Fitting a minibinder to a DUF6888 protein

How does a small protein grip a surface that is oily in some places and charged in others? Our target, a DUF6888 domain-containing protein from Oscillatoriophycideae, offers a helix bearing leucines, tyrosines and arginines beside a short, largely hydrophobic strand. A 69-residue minibinder meets them with its second and third helices and the loop between.

Target: MPTDAQLRCLYRIAYQLTYLMFQPIQLICIDGRTQNLFILAGQEEEIEFEIAPGWGGAVMSQIDYTAIMSDQELRRYFLNHREDQAAFVAYLARRRERKRPVITTVNDPDFDAKILTAIRQQL

Starting binder: NPKSIEEVFAEVHKRASEKYVKEGMTAEELLVDMLLSIFKLYVKIPTPKELDEMREKFVKMFREIEKLR

In silico complex, binder last:
Amino acid sequence: MPTDAQLRCLYRIAYQLTYLMFQPIQLICIDGRTQNLFILAGQEEEIEFEIAPGWGGAVMSQIDYTAIMSDQELRRYFLNHREDQAAFVAYLARRRERKRPVITTVNDPDFDAKILTAIRQQL
Amino acid sequence: NPKSIEEVFAEVHKRASEKYVKEGMTAEELLVDMLLSIFKLYVKIPTPKELDEMREKFVKMFREIEKLR
Repeated sequence: MPTDAQLRCLYRIAYQLTYLMFQPIQLICIDGRTQNLFILAGQEEEIEFEIAPGWGGAVMSQIDYTAIMSDQELRRYFLNHREDQAAFVAYLARRRERKRPVITTVNDPDFDAKILTAIRQQL
Repeated sequence: NPKSIEEVFAEVHKRASEKYVKEGMTAEELLVDMLLSIFKLYVKIPTPKELDEMREKFVKMFREIEKLR
């Protein structure tokens, strides 16, 4: 189950997506391997966040269509078969193979500004 | 007349609890349902203090509902 820190981080991200950026939340999943929360948002499902357990570190990722054709197919399969946990885990495992900097944590006084910037970068 | 924070969270708690127990929702489905319900029902622009309050109420409500199963 998500930690309290993950839930607080989730609420803040969901609020910004919905009220400040007018982006629909499409999916929330729990990655059973890492215990990260995964958030998918945006009309074209272009906005992704992961929230680490404990202190609620958030990570943003962009999709590189030219380098990840099989990743794109796996992502498309997962989005059309959301109950398939094996596909979800496989998709997240491929994303984690890329280094992604932690953009903020729940205790960061600049949390809201950094999340807003990350959302804008994905649009 | 717009609902207060207390009225919104009371309504969401009741409806989400009933759905979670009766429909066998996953924790993920519960989180989405709670967030969308709160955001749909609370139509005012919250102050920073009110945002903090709502965030803590969300965490507390999830824990209360999760325990029902």

All structures and outcomes here are computer predictions, and no binding has been measured. Substitutions are always in the binder, and the residues they touch belong to the target. Each variant is built on and compared with the current lead, initially the starting binder.

Problem. We change Leu35 to Met, Tyr42 to Glu and Glu66 to Asp. Leu35 rests on the target's Leu10, Tyr11 and Ala14, Tyr42 has a backbone hydrogen bond to Tyr19, and Glu66 touches Met1. What happens to the interaction?

Solution. It is predicted to loosen greatly. No reliable bound arrangement emerges, so contacts cannot tell us which substitution is responsible.

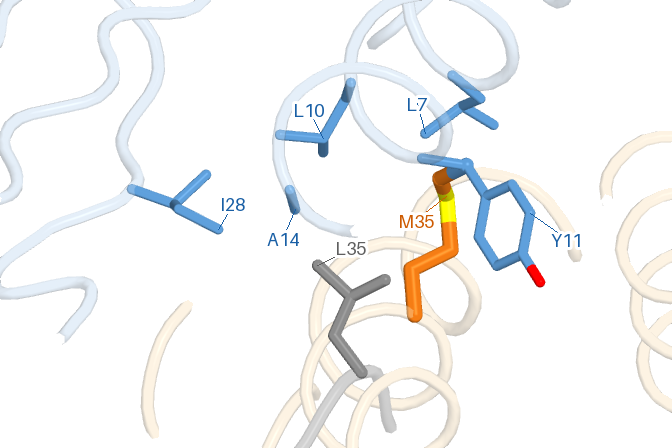
Leu35 to Met near Leu10, Tyr11 and Ala14, with the old side chain gray, the new one orange and target residues blue. In every panel, a dashed line is a polar contact in that particular model; the text follows the consensus of the predictions, so the two can differ.

Problem. We change Phe39 to Arg and Phe58 to Val. Phe39 lies against the target's Tyr11, Ala14, Tyr15, Thr18 and Tyr19, and Phe58 against Leu7 and Tyr11. Is this a poorer binder?

Solution. Yes, far poorer in the prediction, with no convincing placement. Trading large rings for a charge and a small branch probably leaves the target helix badly covered.

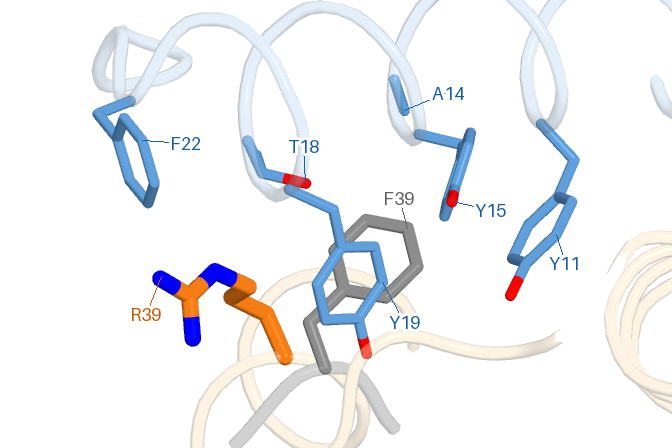
Phe39 to Arg beside the target's Tyr11, Ala14, Tyr15, Thr18 and Tyr19.

Problem. In the third helix, we change Leu51 to Asn and Arg55 to Glu. Leu51 touches the target's Tyr15, and Arg55 lies along Arg8, Tyr11 and Arg12. Is the effect on affinity positive, negative or null?

Solution. Positive, as modelled, and this becomes the current lead. Asn51 hydrogen-bonds to Tyr11 while still touching Tyr15, and Glu55 forms a salt bridge with Arg8. Replacing repulsion near Arg12 with attraction plausibly helps, though the substitutions share the credit.

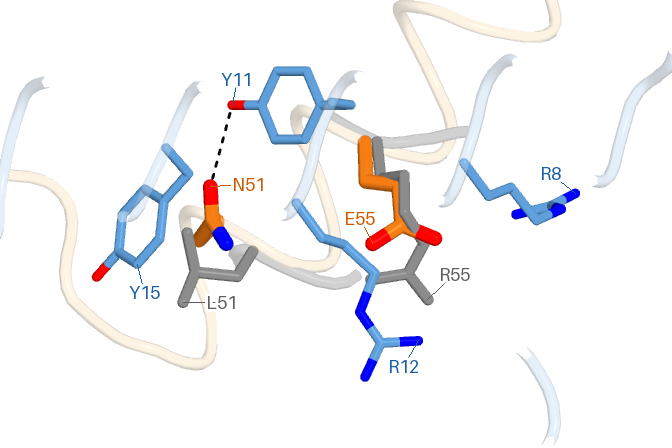
Arg55 to Glu and Leu51 to Asn, with the target's Arg8, Tyr11, Arg12 and Tyr15.

Problem. We change Leu36 to His and Glu56 to Asp. Leu36 has no lasting target contact, while Glu56 pairs with Arg8. What does this do to the interaction?

Solution. The predicted interaction tightens, and we carry both substitutions forward. His36 hydrogen-bonds to the backbone of the target's Ile25, and the shorter Asp56 keeps the salt bridge. Gaining a polar anchor at a previously idle position may explain it.

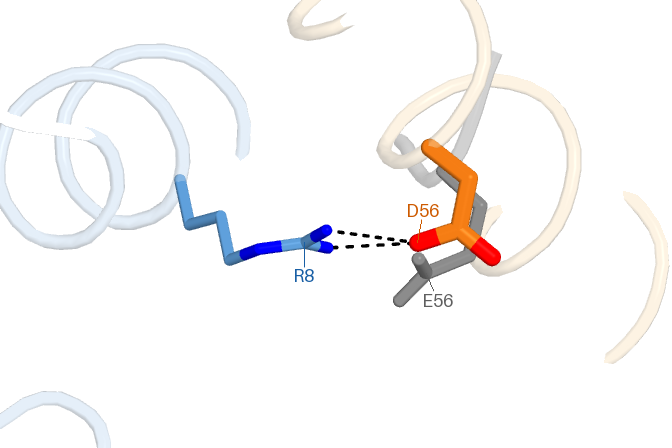
Glu56 to Asp beside the target's Arg8.

Problem. We change Glu55 to Lys and Phe58 to Lys. Glu55 pairs with the target's Arg8, and Phe58 covers Leu7, Leu10 and Tyr11. Does the variant bind more poorly?

Solution. Yes, much more poorly by prediction, and it finds no dependable docking position. One lysine would face arginines and the other a hydrophobic patch, both likely costly.

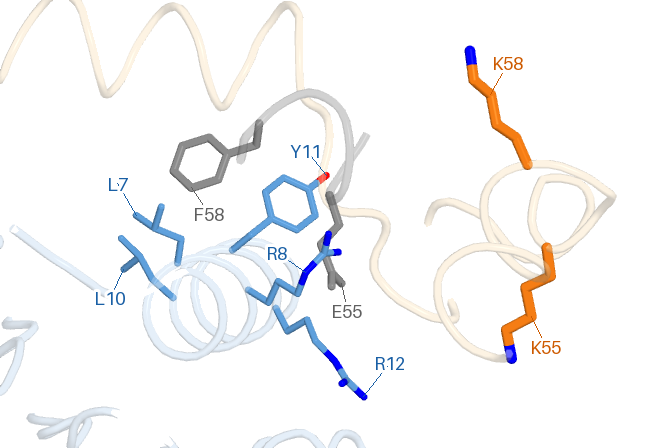
Phe58 to Lys and Glu55 to Lys, laid onto the earlier design's pose near the target's Leu7, Arg8, Tyr11 and Arg12.

Problem. We change Leu31 to Lys and Glu66 to Asp. Leu31 sits against the target's Leu10 and Ile28, and Glu66 against Met1. Is the effect positive, negative or null?

Solution. Strongly negative for computed affinity. Both new side chains only graze the target, and the binder's Glu28 loses its hydrogen bond to the Ile30 backbone. A charge probably sits badly among these hydrocarbon side chains.

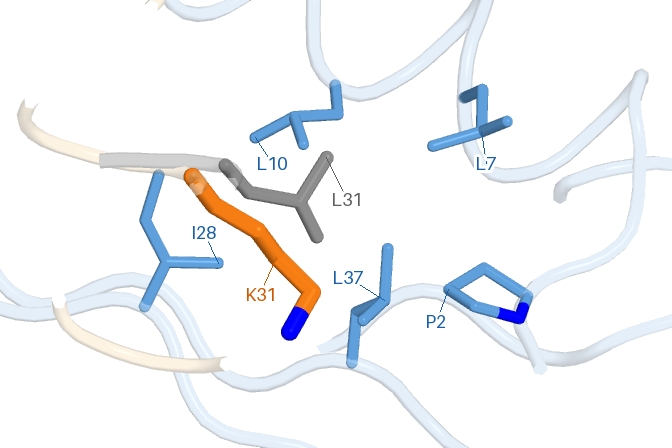
Leu31 to Lys among the target's Pro2, Leu10, Ile28 and Leu37.

Problem. We change Val43 to Pro, Ile45 to Lys and Arg63 to Lys. In the loop, Val43 has no regular partner and Ile45 skims the target's Tyr15 and Tyr19. Arg63 bonds to the Pro2 backbone and pairs with Asp4. How does the interaction respond?

Solution. It tightens in the model, giving a new current lead. Lys45 lies against Tyr19 and Leu20, Lys63 keeps the Asp4 salt bridge, and Pro43 brushes Tyr19. Lysine's long hydrocarbon stem may supply useful packing, and proline may stiffen the loop.

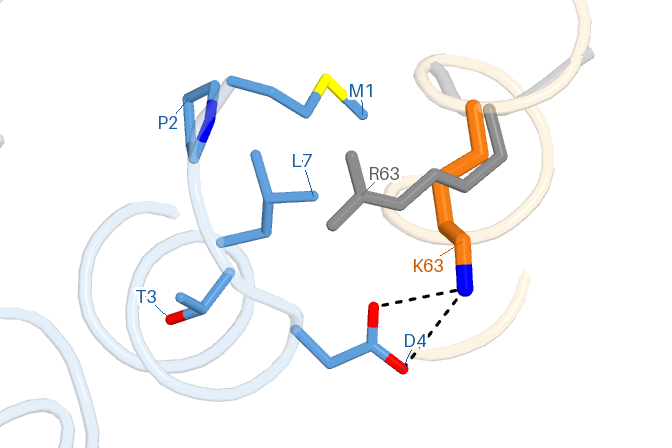
Arg63 to Lys near the target's Pro2 and Asp4.

Problem. We change Lys45 to Glu, Asn51 to Leu and Asp56 to Glu. Lys45 covers the target's Tyr19 and Leu20, Asn51 hydrogen-bonds to Tyr11, and Asp56 pairs with Arg8. Is this a poorer binder?

Solution. Yes, it is expected to be far poorer. Glu45 bonds to Tyr15 but gives up the packing, Leu51 cannot bond to the Tyr11 hydroxyl, and Glu56 lets go of Arg8. These losses apparently outweigh the new bond.

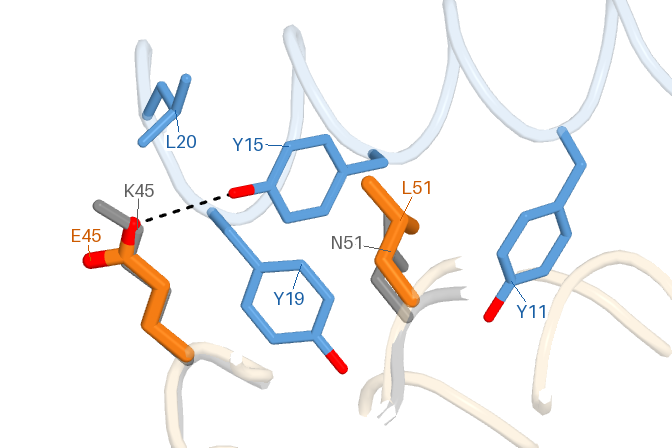
Lys45 to Glu and Asn51 to Leu, with the target's Tyr11, Tyr15, Tyr19 and Leu20.

Problem. We change Pro46 to Tyr, Val59 to Leu and Lys63 to Met. Pro46 touches the target's Tyr15 and Tyr19, Val59 touches Leu7 and Arg8, and Lys63 pairs with Asp4. Which way does affinity move, if at all?

Solution. Sharply down, in the prediction. The new residues all find packing, but Met63 cannot form the salt bridge, and the binder's Asn51 loses Tyr11. Extra hydrophobic contact seems a poor exchange for those polar links.

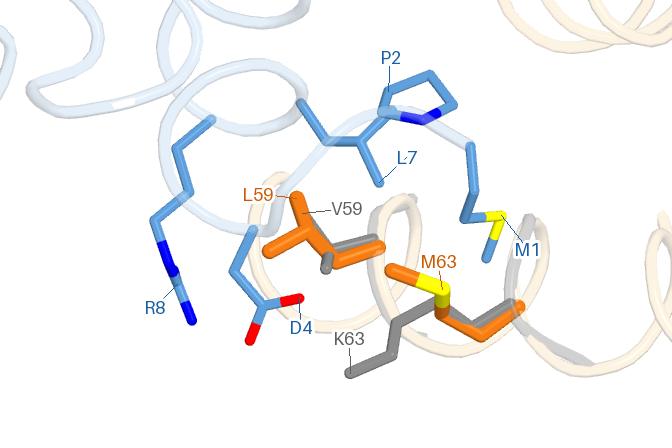
Val59 to Leu and Lys63 to Met, with the target's Met1, Asp4, Leu7 and Arg8.

Problem. We change Lys44 to Arg, Met54 to Phe and Glu55 to Asp. Lys44 hardly reaches the target's Tyr19, Met54 rests on Tyr11, and Glu55 now pairs with both Arg8 and Arg12. What happens to the interaction?

Solution. It is predicted to loosen greatly. Arg44 and Phe54 keep their predecessors' contacts, while Asp55 holds Arg8 but loses Arg12. Aspartate may be too short, although the bulk of Phe54 could also matter.

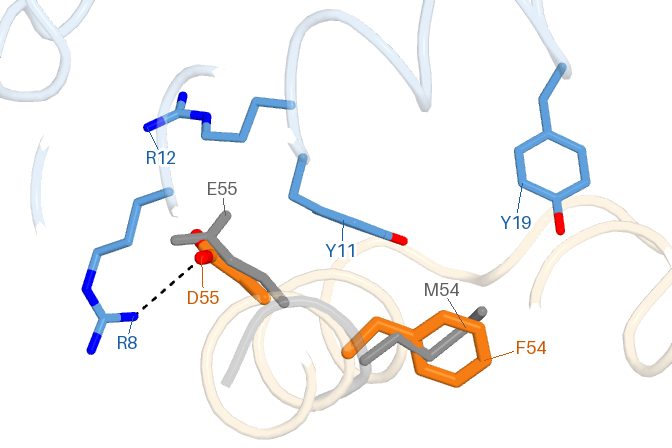
Glu55 to Asp and Met54 to Phe, with the target's Arg8, Tyr11 and Arg12.

Problem. We change Val32 to Glu, Asn51 to Leu and Asp56 to Glu. Val32 touches the target's Ile28, Asn51 bonds to Tyr11, and Asp56 pairs with Arg8. Does this variant bind more poorly?

Solution. Yes, its modelled binding is poorer. Glu32 gains a bond to the Ile28 backbone and a salt bridge with Arg82, and Glu56 keeps Arg8 this time. Leu51 again lacks the Tyr11 hydrogen bond, a possible cause that leaves the worth of Glu32 unresolved.

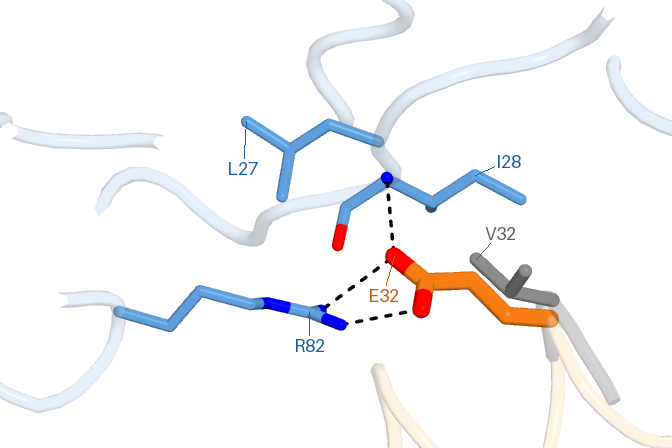
Val32 to Glu near the target's Leu27, Ile28 and Arg82.

Problem. We change Leu31 to Phe and Glu55 to His. Leu31 meets the target's Leu10 and Ile28, and Glu55 bridges Arg8 and Arg12. Is the effect positive, negative or null?

Solution. Strongly negative for predicted affinity. Phe31 also reaches Pro2, Ile30 and Leu37, but the binder's His36 loses its bond to Ile25. His55 bonds to the Arg8 backbone and forms neither salt bridge. Crowding and the lost charge are both plausible causes.

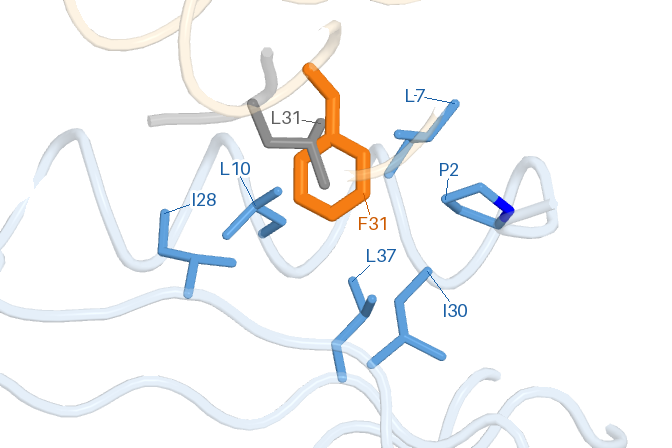
Leu31 to Phe among the target's Pro2, Leu10, Ile28, Ile30 and Leu37.

Problem. We change Glu28 to Leu and Lys45 to Gln. Glu28 runs along the target strand and hydrogen-bonds to the Ile30 backbone, and Lys45 covers Tyr19 and Leu20. What does this do to the interaction?

Solution. The computed interaction loosens. Leu28 still lines the strand but cannot make the hydrogen bond, and Gln45 leaves Leu20 and bonds to Tyr15. Either loss could account for the result.

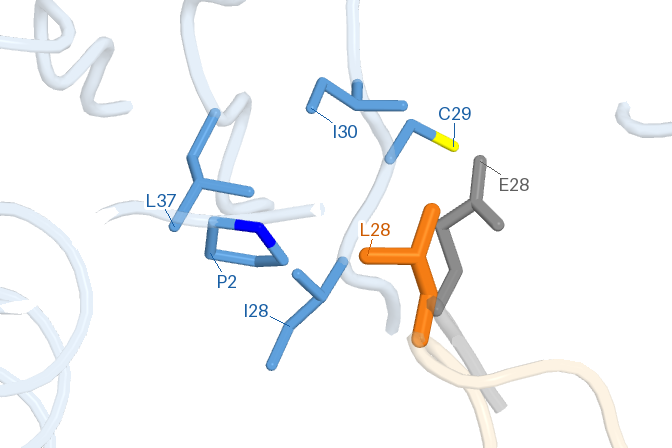
Glu28 to Leu along the target's Ile28, Cys29 and Ile30.

Problem. We change Glu55 to Met, Phe58 to Gln and Glu66 to Leu. Glu55 holds the target's Arg8 and Arg12, Phe58 covers Leu7, Leu10 and Tyr11, and Glu66 touches Met1. Is this a poorer binder?

Solution. Yes, by a wide predicted margin. Met55 keeps the packing without the salt bridges, Gln58 bonds to the Leu7 backbone but abandons Leu10, and Leu66 stays on Met1. Charge pairing and hydrophobic cover probably both suffer.

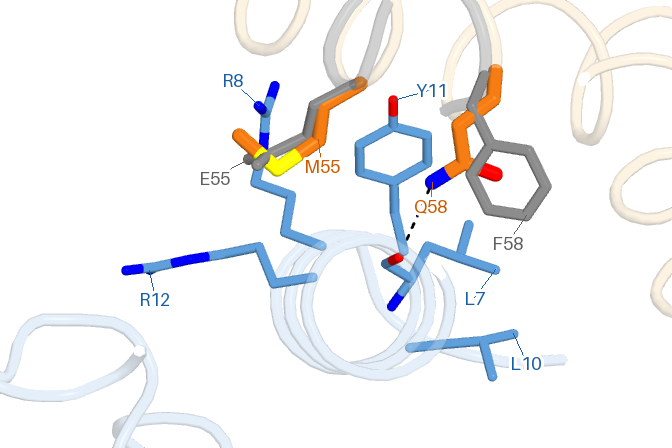
Glu55 to Met and Phe58 to Gln, with the target's Leu7, Arg8, Leu10, Tyr11 and Arg12.

Problem. We change Glu28 to Gln and Leu35 to Gln. Glu28 bonds to the target's Ile30 backbone, and Leu35 rests on Leu10 and Ala14. Is the effect positive, negative or null?

Solution. Modelled affinity falls steeply. Gln28 loses the hydrogen bond despite its similar shape, suggesting that the backbone prefers a carboxylate. Gln35 shifts to Ile25, leaving a hydrophobic spot that likely suits leucine better.

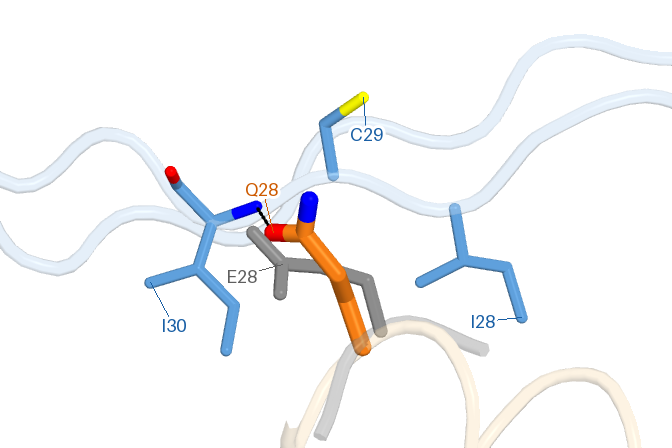
Glu28 to Gln beside the target's Ile28, Cys29 and Ile30.

Problem. We change Lys45 to Ala and Asn51 to Asp. Lys45 lies on the target's Tyr19 and Leu20, and Asn51 bonds to Tyr11 and touches Tyr15. How does the interaction respond?

Solution. It loosens greatly in the prediction. Ala45 no longer reaches Leu20. Asp51 retains the Tyr11 bond, yet the binder's Glu55 loses its salt bridge with Arg12. That hydrogen bond alone seems insufficient, and another acid may disturb the neighboring charge pairs.

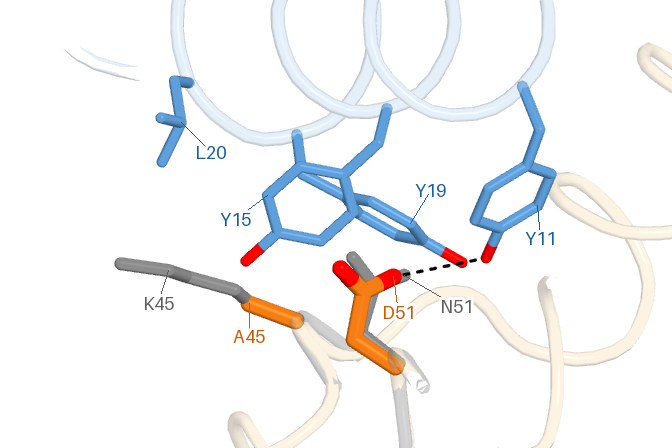
Asn51 to Asp and Lys45 to Ala, with the target's Tyr11, Tyr15, Tyr19 and Leu20.

Problem. We change Glu28 to Met and Asn51 to Trp. Glu28 hydrogen-bonds to the target's Ile30 backbone, and Asn51 to Tyr11. Is the variant a poorer binder?

Solution. Yes, it is expected to be far poorer. Both hydrogen bonds vanish. Trp51 spreads over Tyr11, Arg12 and Tyr15, perhaps crowding its binder neighbors, since Glu55 loses its Arg12 salt bridge and Lys45 its packing.

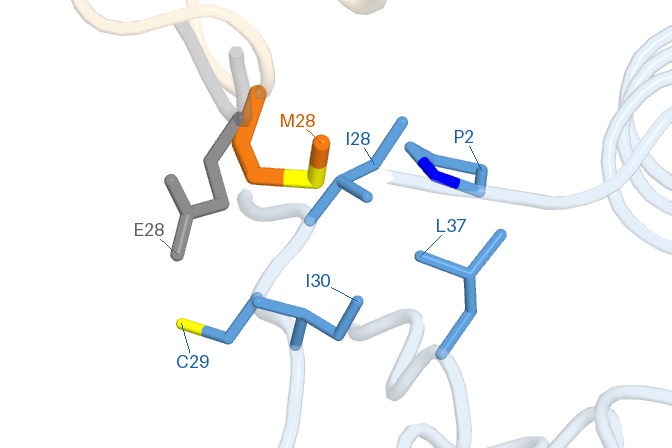
Glu28 to Met near the target's Pro2, Ile28, Cys29 and Ile30.

The best design is therefore the seventh variant, with His36, Pro43, Lys45, Asn51, Glu55, Asp56 and Lys63. Its interface is modelled with confidence, and it is predicted to bind far better than the starting binder.

Final binder: NPKSIEEVFAEVHKRASEKYVKEGMTAEELLVDMLHSIFKLYPKKPTPKENDEMEDKFVKMFKEIEKLR

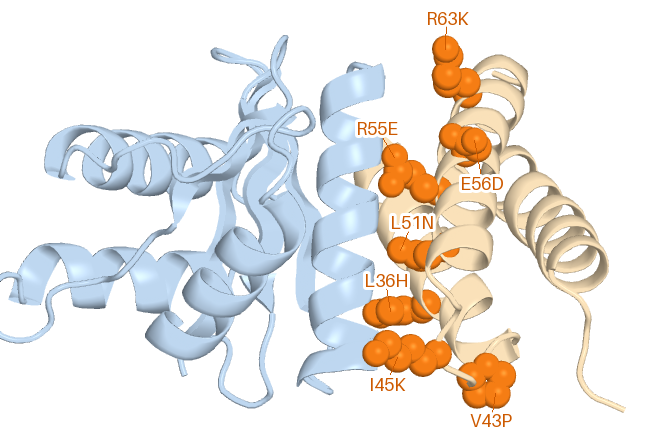
The final complex, with the target pale blue, the binder pale orange and the side chains that differ from the start as orange spheres.

What does this target want? Since no substitution is tested alone, the answer is an inference. The predictions favor a hydrophobic center, with the binder's Leu31, Leu35, Phe39 and Phe58 covering the target helix from Leu7 to Tyr19 and the strand at Ile28. Around it they favor matched charges: glutamate at 55 for Arg8 and Arg12, aspartate at 56 for Arg8, and lysine at 63 for Asp4. They also favor hydrogen bonds from Glu28 to the Ile30 backbone, His36 to the Ile25 backbone and neutral Asn51 to Tyr11, with the long Lys45 lying across Tyr19 and Leu20.

The predictions argue against charged or polar side chains in the center, against shortening, neutralizing or reversing the acid at 55, and against giving up a well-placed polar link for extra hydrophobic bulk.